Client: My target is polyribonucleotide nucleotidyltransferase from an Erysipelotrichia bacterium, possibly just one domain: MIMDIVREAKVGEDFEGEVVRVEDYGAFVRLFGEVDGLCHVSRLGWDYINKASDVVKVGDKLKVRVIEIDDHGKVKVSHREFEEKPADYVERPAKVEHTDRPDNFHKGPRKFHK

The starting design is a 94-residue minibinder: NKKKKLARKIRQIILEMGERSKAEEAERKLKERGIDVRIIEDRFGDYFVEIRIPADATLEELISILEAVLEVLREFDEEENIEFVEDLLARLRD

Folding the sequences together gives this model.
Amino acid sequence: MIMDIVREAKVGEDFEGEVVRVEDYGAFVRLFGEVDGLCHVSRLGWDYINKASDVVKVGDKLKVRVIEIDDHGKVKVSHREFEEKPADYVERPAKVEHTDRPDNFHKGPRKFHK
Amino acid sequence: NKKKKLARKIRQIILEMGERSKAEEAERKLKERGIDVRIIEDRFGDYFVEIRIPADATLEELISILEAVLEVLREFDEEENIEFVEDLLARLRD
């Protein structure tokens, strides 16, 4: 199969990766082969976290979702989607400066079809 | 209450800036506003700013710091960082 030469991550893809490096700003998670994704500290949980080392260690296994791949192929991932969101979390985009009502359509993250 | 508990947890805010020149400009503007900030460089060539919150900051002082951070971030069109800070502000004002 000539189609299997190079594997690339895709936005929306889920992995159970291994934490290979921990910094104050985030954790690098091995996705496959030698491809790592950065999980920023704000993406390690829904509650506030000061430093990634407060919640993860090198060697930990962590479920992550690819949320962005930049022009240089650097992969950003998020873990918090696999944890329960706090009841007091604001779900509305901040770009809309007024929110009269929550919404009029079902805008679920899982309601896409091809 | 919940916002005082959250405010006591917040000791630093670390924001991804990407390029060095952007991080340096953000640092300069934040320092001009009296905000304790430093640049962190990772080994992959990405740059972050670390904003330190005084241990004795009141809720109002924390909100004021975050509002100033937000004003600076808007000059850079840093949408993800803006959303993160706006979410924190919403929770602190709730």

How does it sit?

Consultant: It has no reliable placement on the target. Every structure and outcome here is computed, and none is measured. Each round alters the current lead, initially this binder.

Client: Is the binder improved by asparagine in place of Arg11 and arginine in place of Glu79?

Consultant: It appears not; predicted binding hardly changes. The substitutions remove a charge in a loop and reverse one in the fourth helix, but the placement stays uncertain.

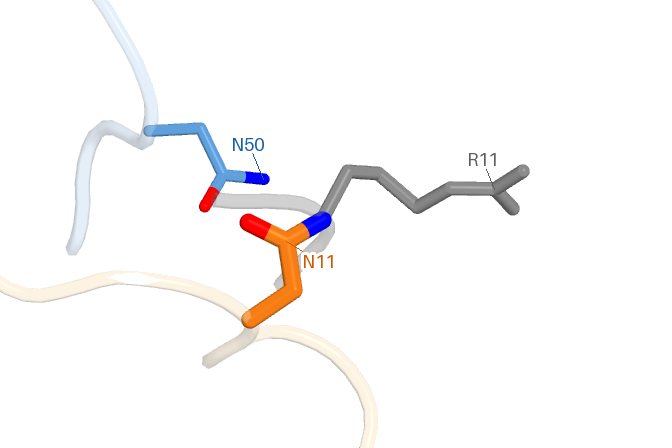
Asn11 near target Asn50, with old side chains gray, new ones orange and target residues blue. Only one of the repeated predictions is pictured each time, with dashes for its possible hydrogen bonds; the text follows the consensus of the predictions, so the two can differ.

Client: Is tighter binding predicted with methionine in place of Arg11 and isoleucine in place of Leu88?

Consultant: No, it is essentially unchanged. A hydrophobic loop residue and a reshaped helix residue still give no dependable contacts.

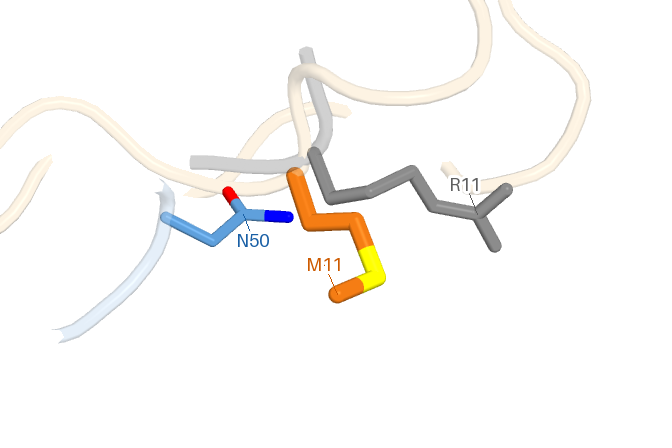
Methionine in place of Arg11, near target Asn50.

Client: Do glutamine in place of Glu86 and glutamate in place of Asp87 weaken the modelled interaction?

Consultant: No, it is essentially unaffected. The fourth helix loses a negative charge, and the binder remains unsettled.

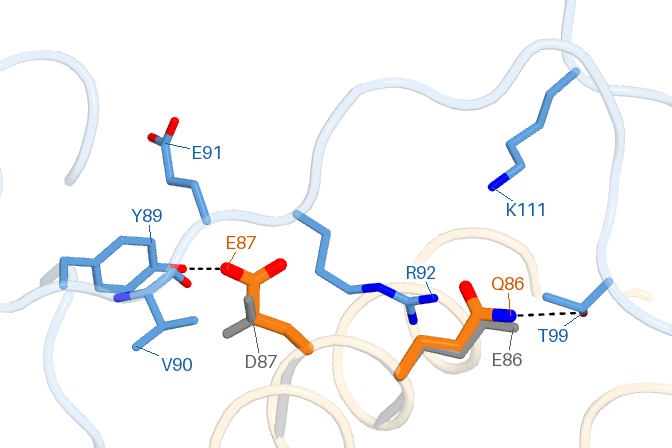
Gln86 and Glu87 near target Tyr89 to Arg92, with the old binder overlaid on the new pose.

Client: Assume isoleucine in place of Gln12 and tryptophan in place of Leu88. Is binding predicted to drop?

Consultant: Yes, it is predicted to drop. The first strand loses a polar side chain and the fourth helix gains bulk, but without a trustworthy pose, contacts cannot explain it.

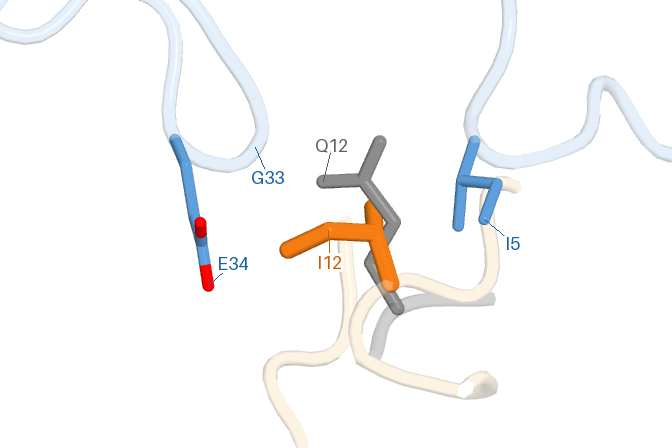
Ile12 near target Ile5, Gly33 and Glu34, with the old binder overlaid on the new pose.

Client: What is expected from proline in place of Arg43 and asparagine in place of Asp87?

Consultant: Probably improved binding, and this becomes the current lead. A defined pose emerges: loop residue Pro43 grazes target Arg21 and Tyr25, while Asn87 rests against target Tyr89 and hydrogen-bonds to the backbone of target Val90. Proline may stiffen the loop, and asparagine can donate a hydrogen bond where aspartate cannot. Neither can be credited alone.

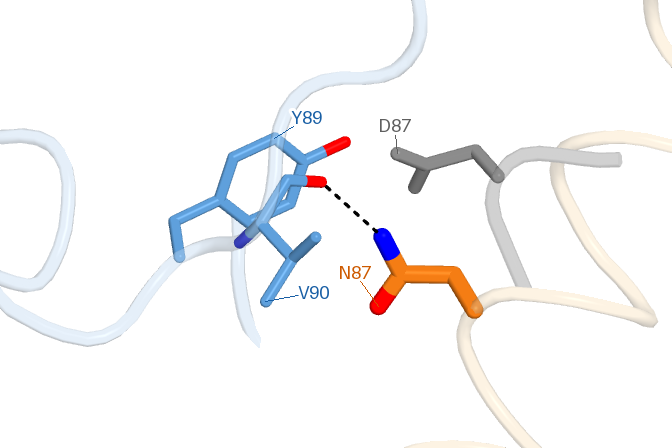
Asparagine in place of Asp87, beside target Tyr89 and Val90.

Client: Weaker or stronger: tryptophan in place of Arg11, with arginine in place of Ile14?

Consultant: Weaker, by prediction. Trp11 still hydrogen-bonds to target Asn50, but no longer through its backbone. Arg14, in the first strand, keeps isoleucine's packing on target Asp24 and Tyr25 and adds a salt bridge to Asp24, yet loses the backbone bond to target His40. Binder Gln12 also loses a bond to Asn50. These hydrogen bonds may matter more than added charge pairs.

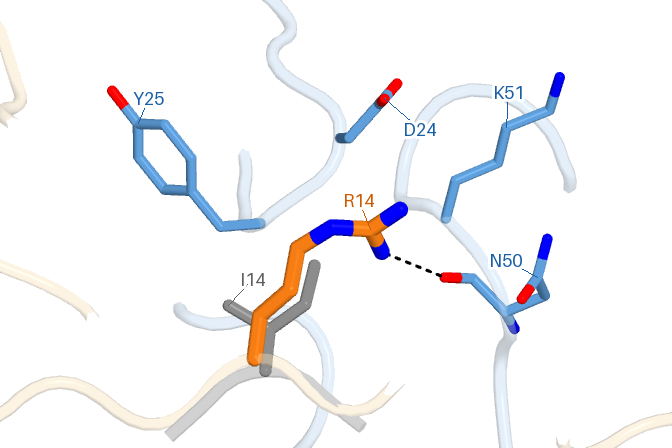
Arginine in place of Ile14, with target Asp24, Tyr25, Asn50 and Lys51.

Client: Is the binder improved by leucine in place of Ile10 and lysine in place of Glu79?

Consultant: It appears not; predicted binding worsens. Loop residue 10 lies against target Tyr48 either way. Lys79 gives up glutamate's faint contact with target Ala94 and Lys95, and binder Glu86 loses its salt bridge to target Arg92. A positive charge may suit this basic stretch poorly, though leucine could also contribute.

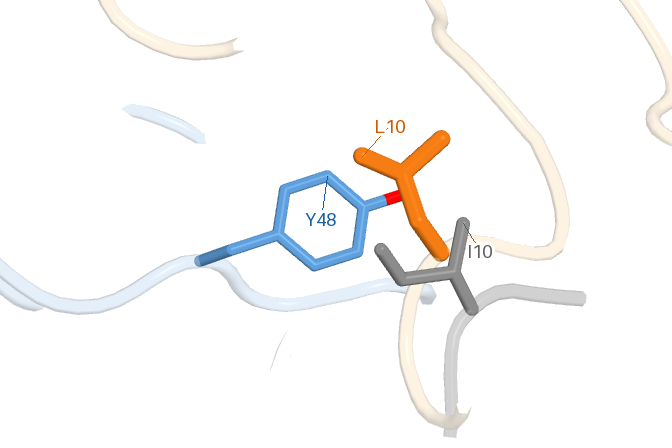
Leucine in place of Ile10, beside target Tyr48.

Client: Is tighter binding predicted with tryptophan in place of Arg11 and isoleucine in place of Pro43?

Consultant: No, modelled binding is weaker. Ile43 presses against target Arg21 and Phe28, a fuller contact than proline's, but Trp11 again loses the backbone bond to target Asn50. Tryptophan is common to two setbacks, which makes it suspect without isolating it.

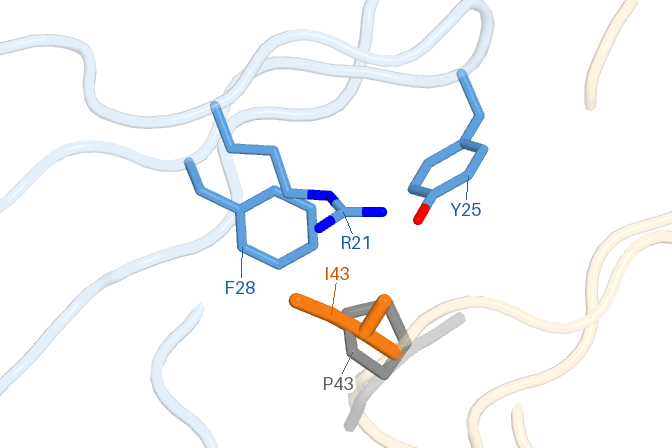
Isoleucine in place of Pro43, with target Arg21, Tyr25 and Phe28.

Client: Do arginine in place of Gln12 and aspartate in place of Glu78 weaken the modelled interaction?

Consultant: No, it is essentially unaffected. Arg12 keeps the backbone bond to target Tyr48 and trades glutamine's bonds to target Asn50 for a salt bridge with target Asp24, perhaps an even exchange. Loop residue 78 makes no lasting contact in either form.

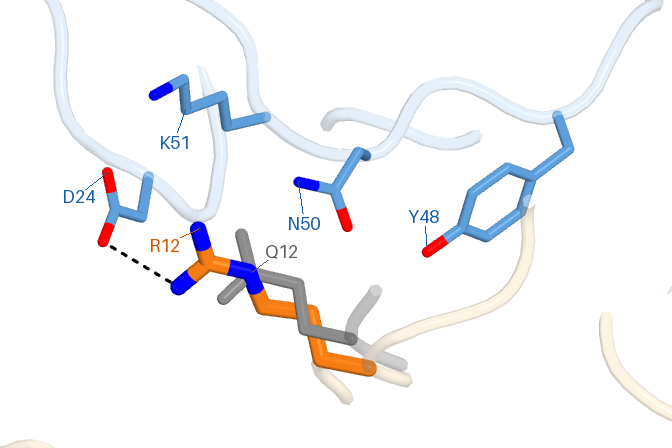
Arginine in place of Gln12, with target Asp24, Tyr48, Asn50 and Lys51.

Client: Assume glutamate in place of Ile13 and glutamine in place of Arg91. Is binding predicted to drop?

Consultant: Yes, it is predicted to drop sharply, and the pose becomes unreliable. In the current lead, Ile13 brushes target Tyr48 and Arg91 forms a salt bridge with target Asp47. Putting an acid at a hydrophobic strand position and removing that bridge's positive partner could each be costly.

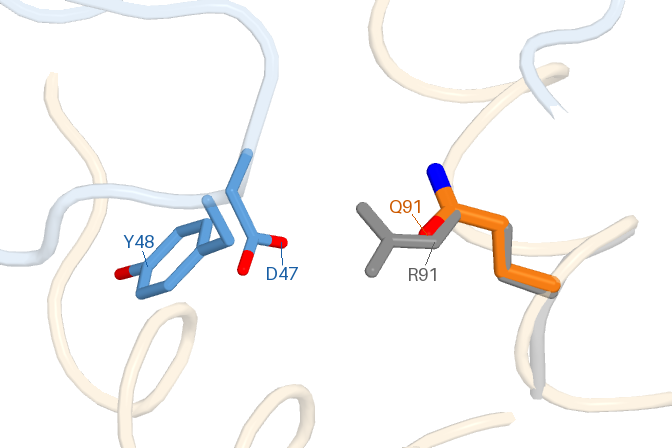
Gln91 near target Asp47 and Tyr48, with the variant overlaid on the earlier pose.

Client: What is expected from aspartate in place of Glu80 and serine in place of Asn87?

Consultant: Probably unchanged binding. The shorter acid keeps the salt bridge to target Arg43, though it sits near the like charge of target Glu68. Ser87 only skims target Tyr89 and Val90, so asparagine's hydrogen bond seems dispensable.

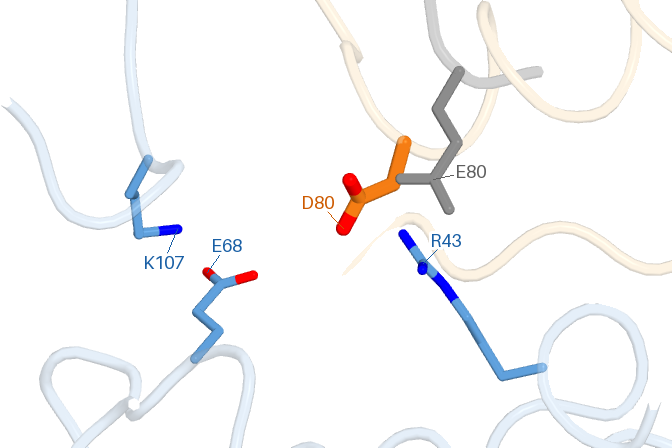
Aspartate in place of Glu80, with target Arg43, Glu68 and Lys107.

Client: Weaker or stronger: methionine in place of Ile10, with tyrosine in place of Phe84?

Consultant: Much stronger, by prediction, and this becomes the current lead. Met10 lies against target Tyr48 and Tyr84 against target Ser42, as their predecessors do. Binder Phe48 gains contact with target Leu38, but it also does so in rounds that change nothing, and Asn87 loses its hydrogen bond. Flexible methionine may fit the ring better, or tyrosine's hydroxyl may suit polar surroundings, but the contacts don't explain so large a gain.

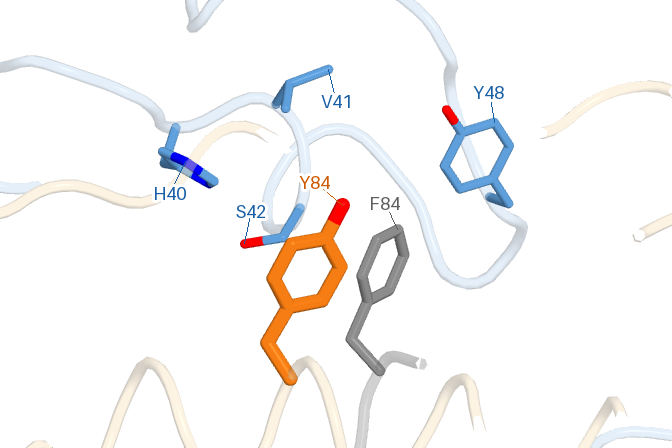
Tyrosine in place of Phe84, with target His40, Val41, Ser42 and Tyr48.

Client: Is the binder improved by isoleucine in place of Glu19 and isoleucine in place of Phe48?

Consultant: It appears not; predicted binding worsens. Position 19 stays off the interface. In the third strand, Phe48 touches target Tyr25 and Leu38, whereas Ile48 reaches only Tyr25. The binder shifts, and its Ile40 and Asp42 lose their packing and hydrogen bond, respectively, with Tyr25. A branched side chain may replace a flat ring poorly.

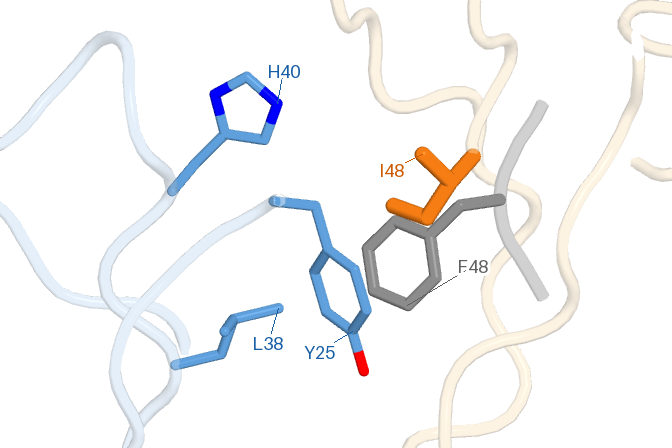
Isoleucine in place of Phe48, with target Tyr25, Leu38 and His40.

Client: Is tighter binding predicted with glutamine in place of both Glu86 and Asn87?

Consultant: No, it is essentially unchanged. Neutral Gln86 loses the salt bridge to target Arg92, while Gln87 turns light contact into packing on target Tyr89 and a bond to the backbone of target Val90. The effects may cancel, or both may be small.

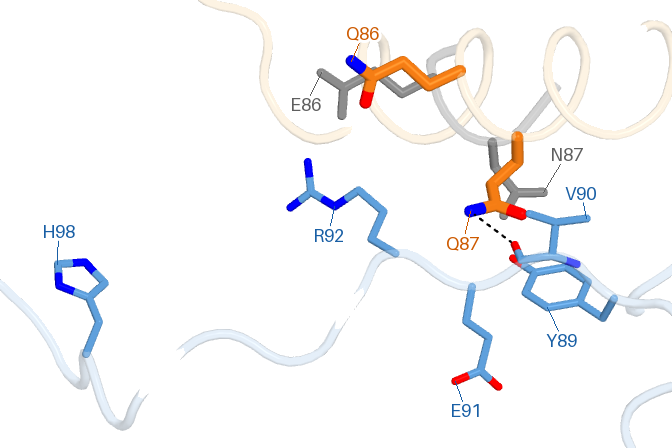
Gln86 and Gln87, with target Tyr89 to Arg92 and His98.

Client: Do alanine in place of Phe44 and arginine in place of Asn87 weaken the modelled interaction?

Consultant: No, it is essentially unaffected. Loop residue 44 gives up packing on target Arg21 and only grazes target Lys74, while binder Asp42 gains a salt bridge to Arg21, perhaps compensating. Arg87 rests on target Tyr89 despite the nearby positive charge of target Arg80.

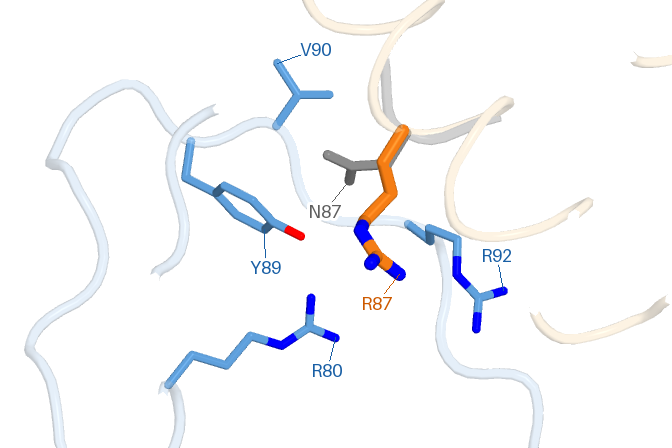
Arginine in place of Asn87, with target Arg80, Tyr89, Val90 and Arg92.

Client: Assume aspartate in place of Phe44 and valine in place of Phe48. Is binding predicted to drop?

Consultant: Yes, a steep drop is predicted, with no dependable pose left. Both rings go, one from target Arg21 and one from target Tyr25 and Leu38. Since alanine is tolerated at 44, I suspect the added charge or the small, branched valine.

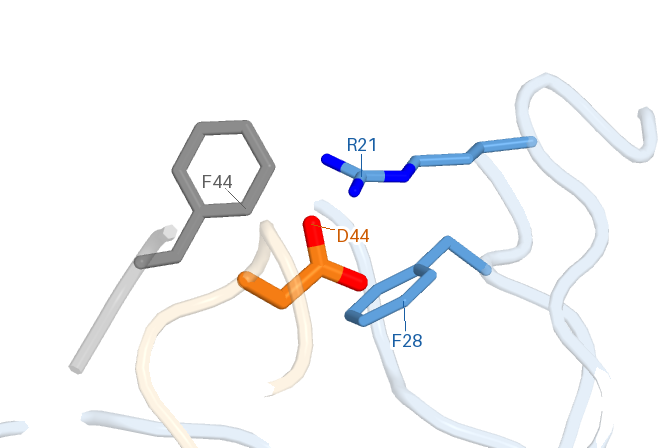
Asp44 near target Arg21 and Phe28, with the variant overlaid on the earlier pose.

Client: What is expected from isoleucine in place of Phe76 and methionine in place of Glu86?

Consultant: Probably unchanged binding. Position 76, in the third helix, loses only a glancing contact with target His113. Met86 exchanges the salt bridge to target Arg92 for packing on target Pro93, and binder Asn87 regains its bond to target Val90. Again, that bridge looks optional.

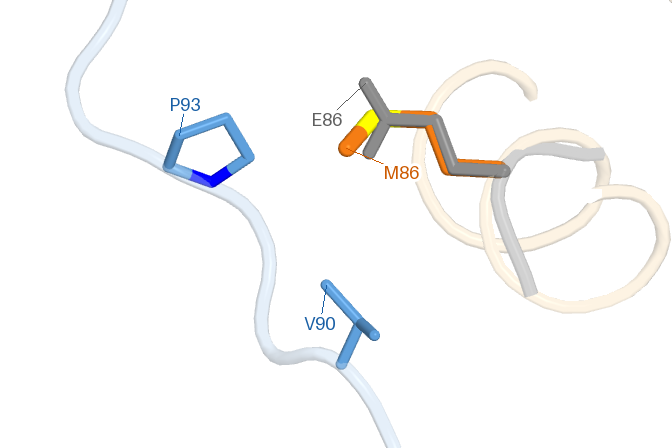
Met86 near target Val90 and Pro93, with the old binder overlaid on the new pose.

Client: Weaker or stronger: methionine in place of Phe44, with histidine in place of Phe48?

Consultant: Stronger, by prediction, and this becomes the current lead. Met44 leaves target Arg21 to lie against target Phe28 and Lys74, adding a backbone hydrogen bond to Lys74. Binder Pro43 also reaches Phe28, and binder Glu16 meets target His40. His48 keeps a flat ring on target Tyr25. The Leu38 contact and binder Asp42's bond to Tyr25 disappear, so neither seems essential. Better loop seating is plausible, but the substitutions are not separated.

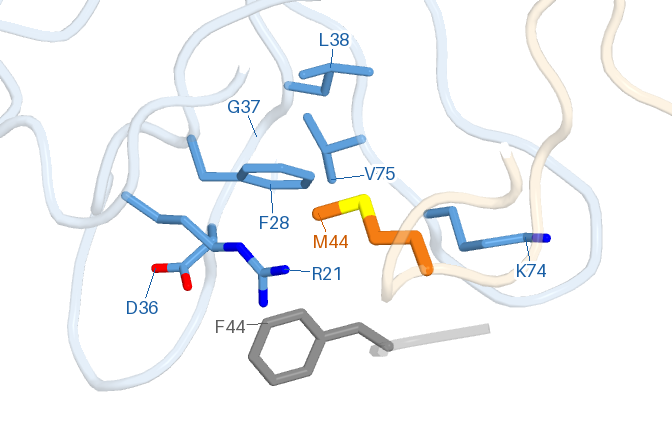
Methionine in place of Phe44, with target Arg21, Phe28, Leu38 and Lys74.

Client: Which design is best overall?

Consultant: That one, carrying Met10, Pro43, Met44, His48, Tyr84 and Asn87. It has a confidently modelled interface and far better predicted binding than the start: NKKKKLARKMRQIILEMGERSKAEEAERKLKERGIDVRIIEDPMGDYHVEIRIPADATLEELISILEAVLEVLREFDEEENIEYVENLLARLRD

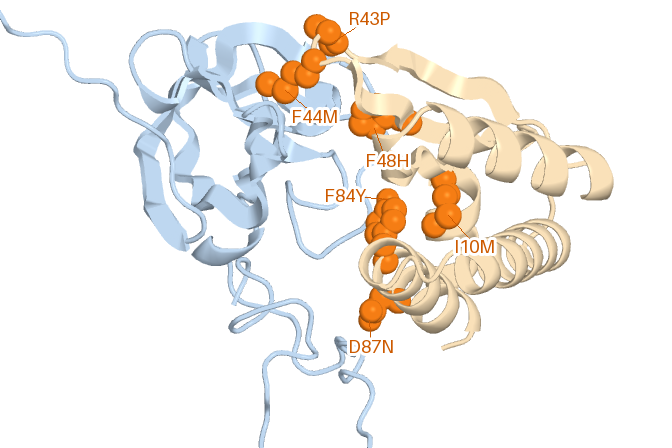
The final complex, with target pale blue, binder pale orange and side chains changed from the start as orange spheres.

Client: What does this target want from a binder?

Consultant: The predictions favor hydrophobic side chains around target Tyr48, supplied by binder Leu6, Met10, Ile13 and Leu88, and backbone hydrogen bonds from binder residues 11, 12 and 14 to target Asn50, Tyr48 and His40. They favor Ile14 and a flat ring at binder 48 against target Tyr25, Pro43 and Met44 against target Phe28, and Tyr84 against target Ser42. Binder Glu16, Asp46 and Glu80 supply acids for target Lys76, Lys74 and Arg43, while binder 86 and 87 tolerate variety.

With the caution that every substitution comes paired, the predictions argue against tryptophan at binder 11, arginine at 14, acids at 13 or 44, branched side chains at 48, and giving up Arg91.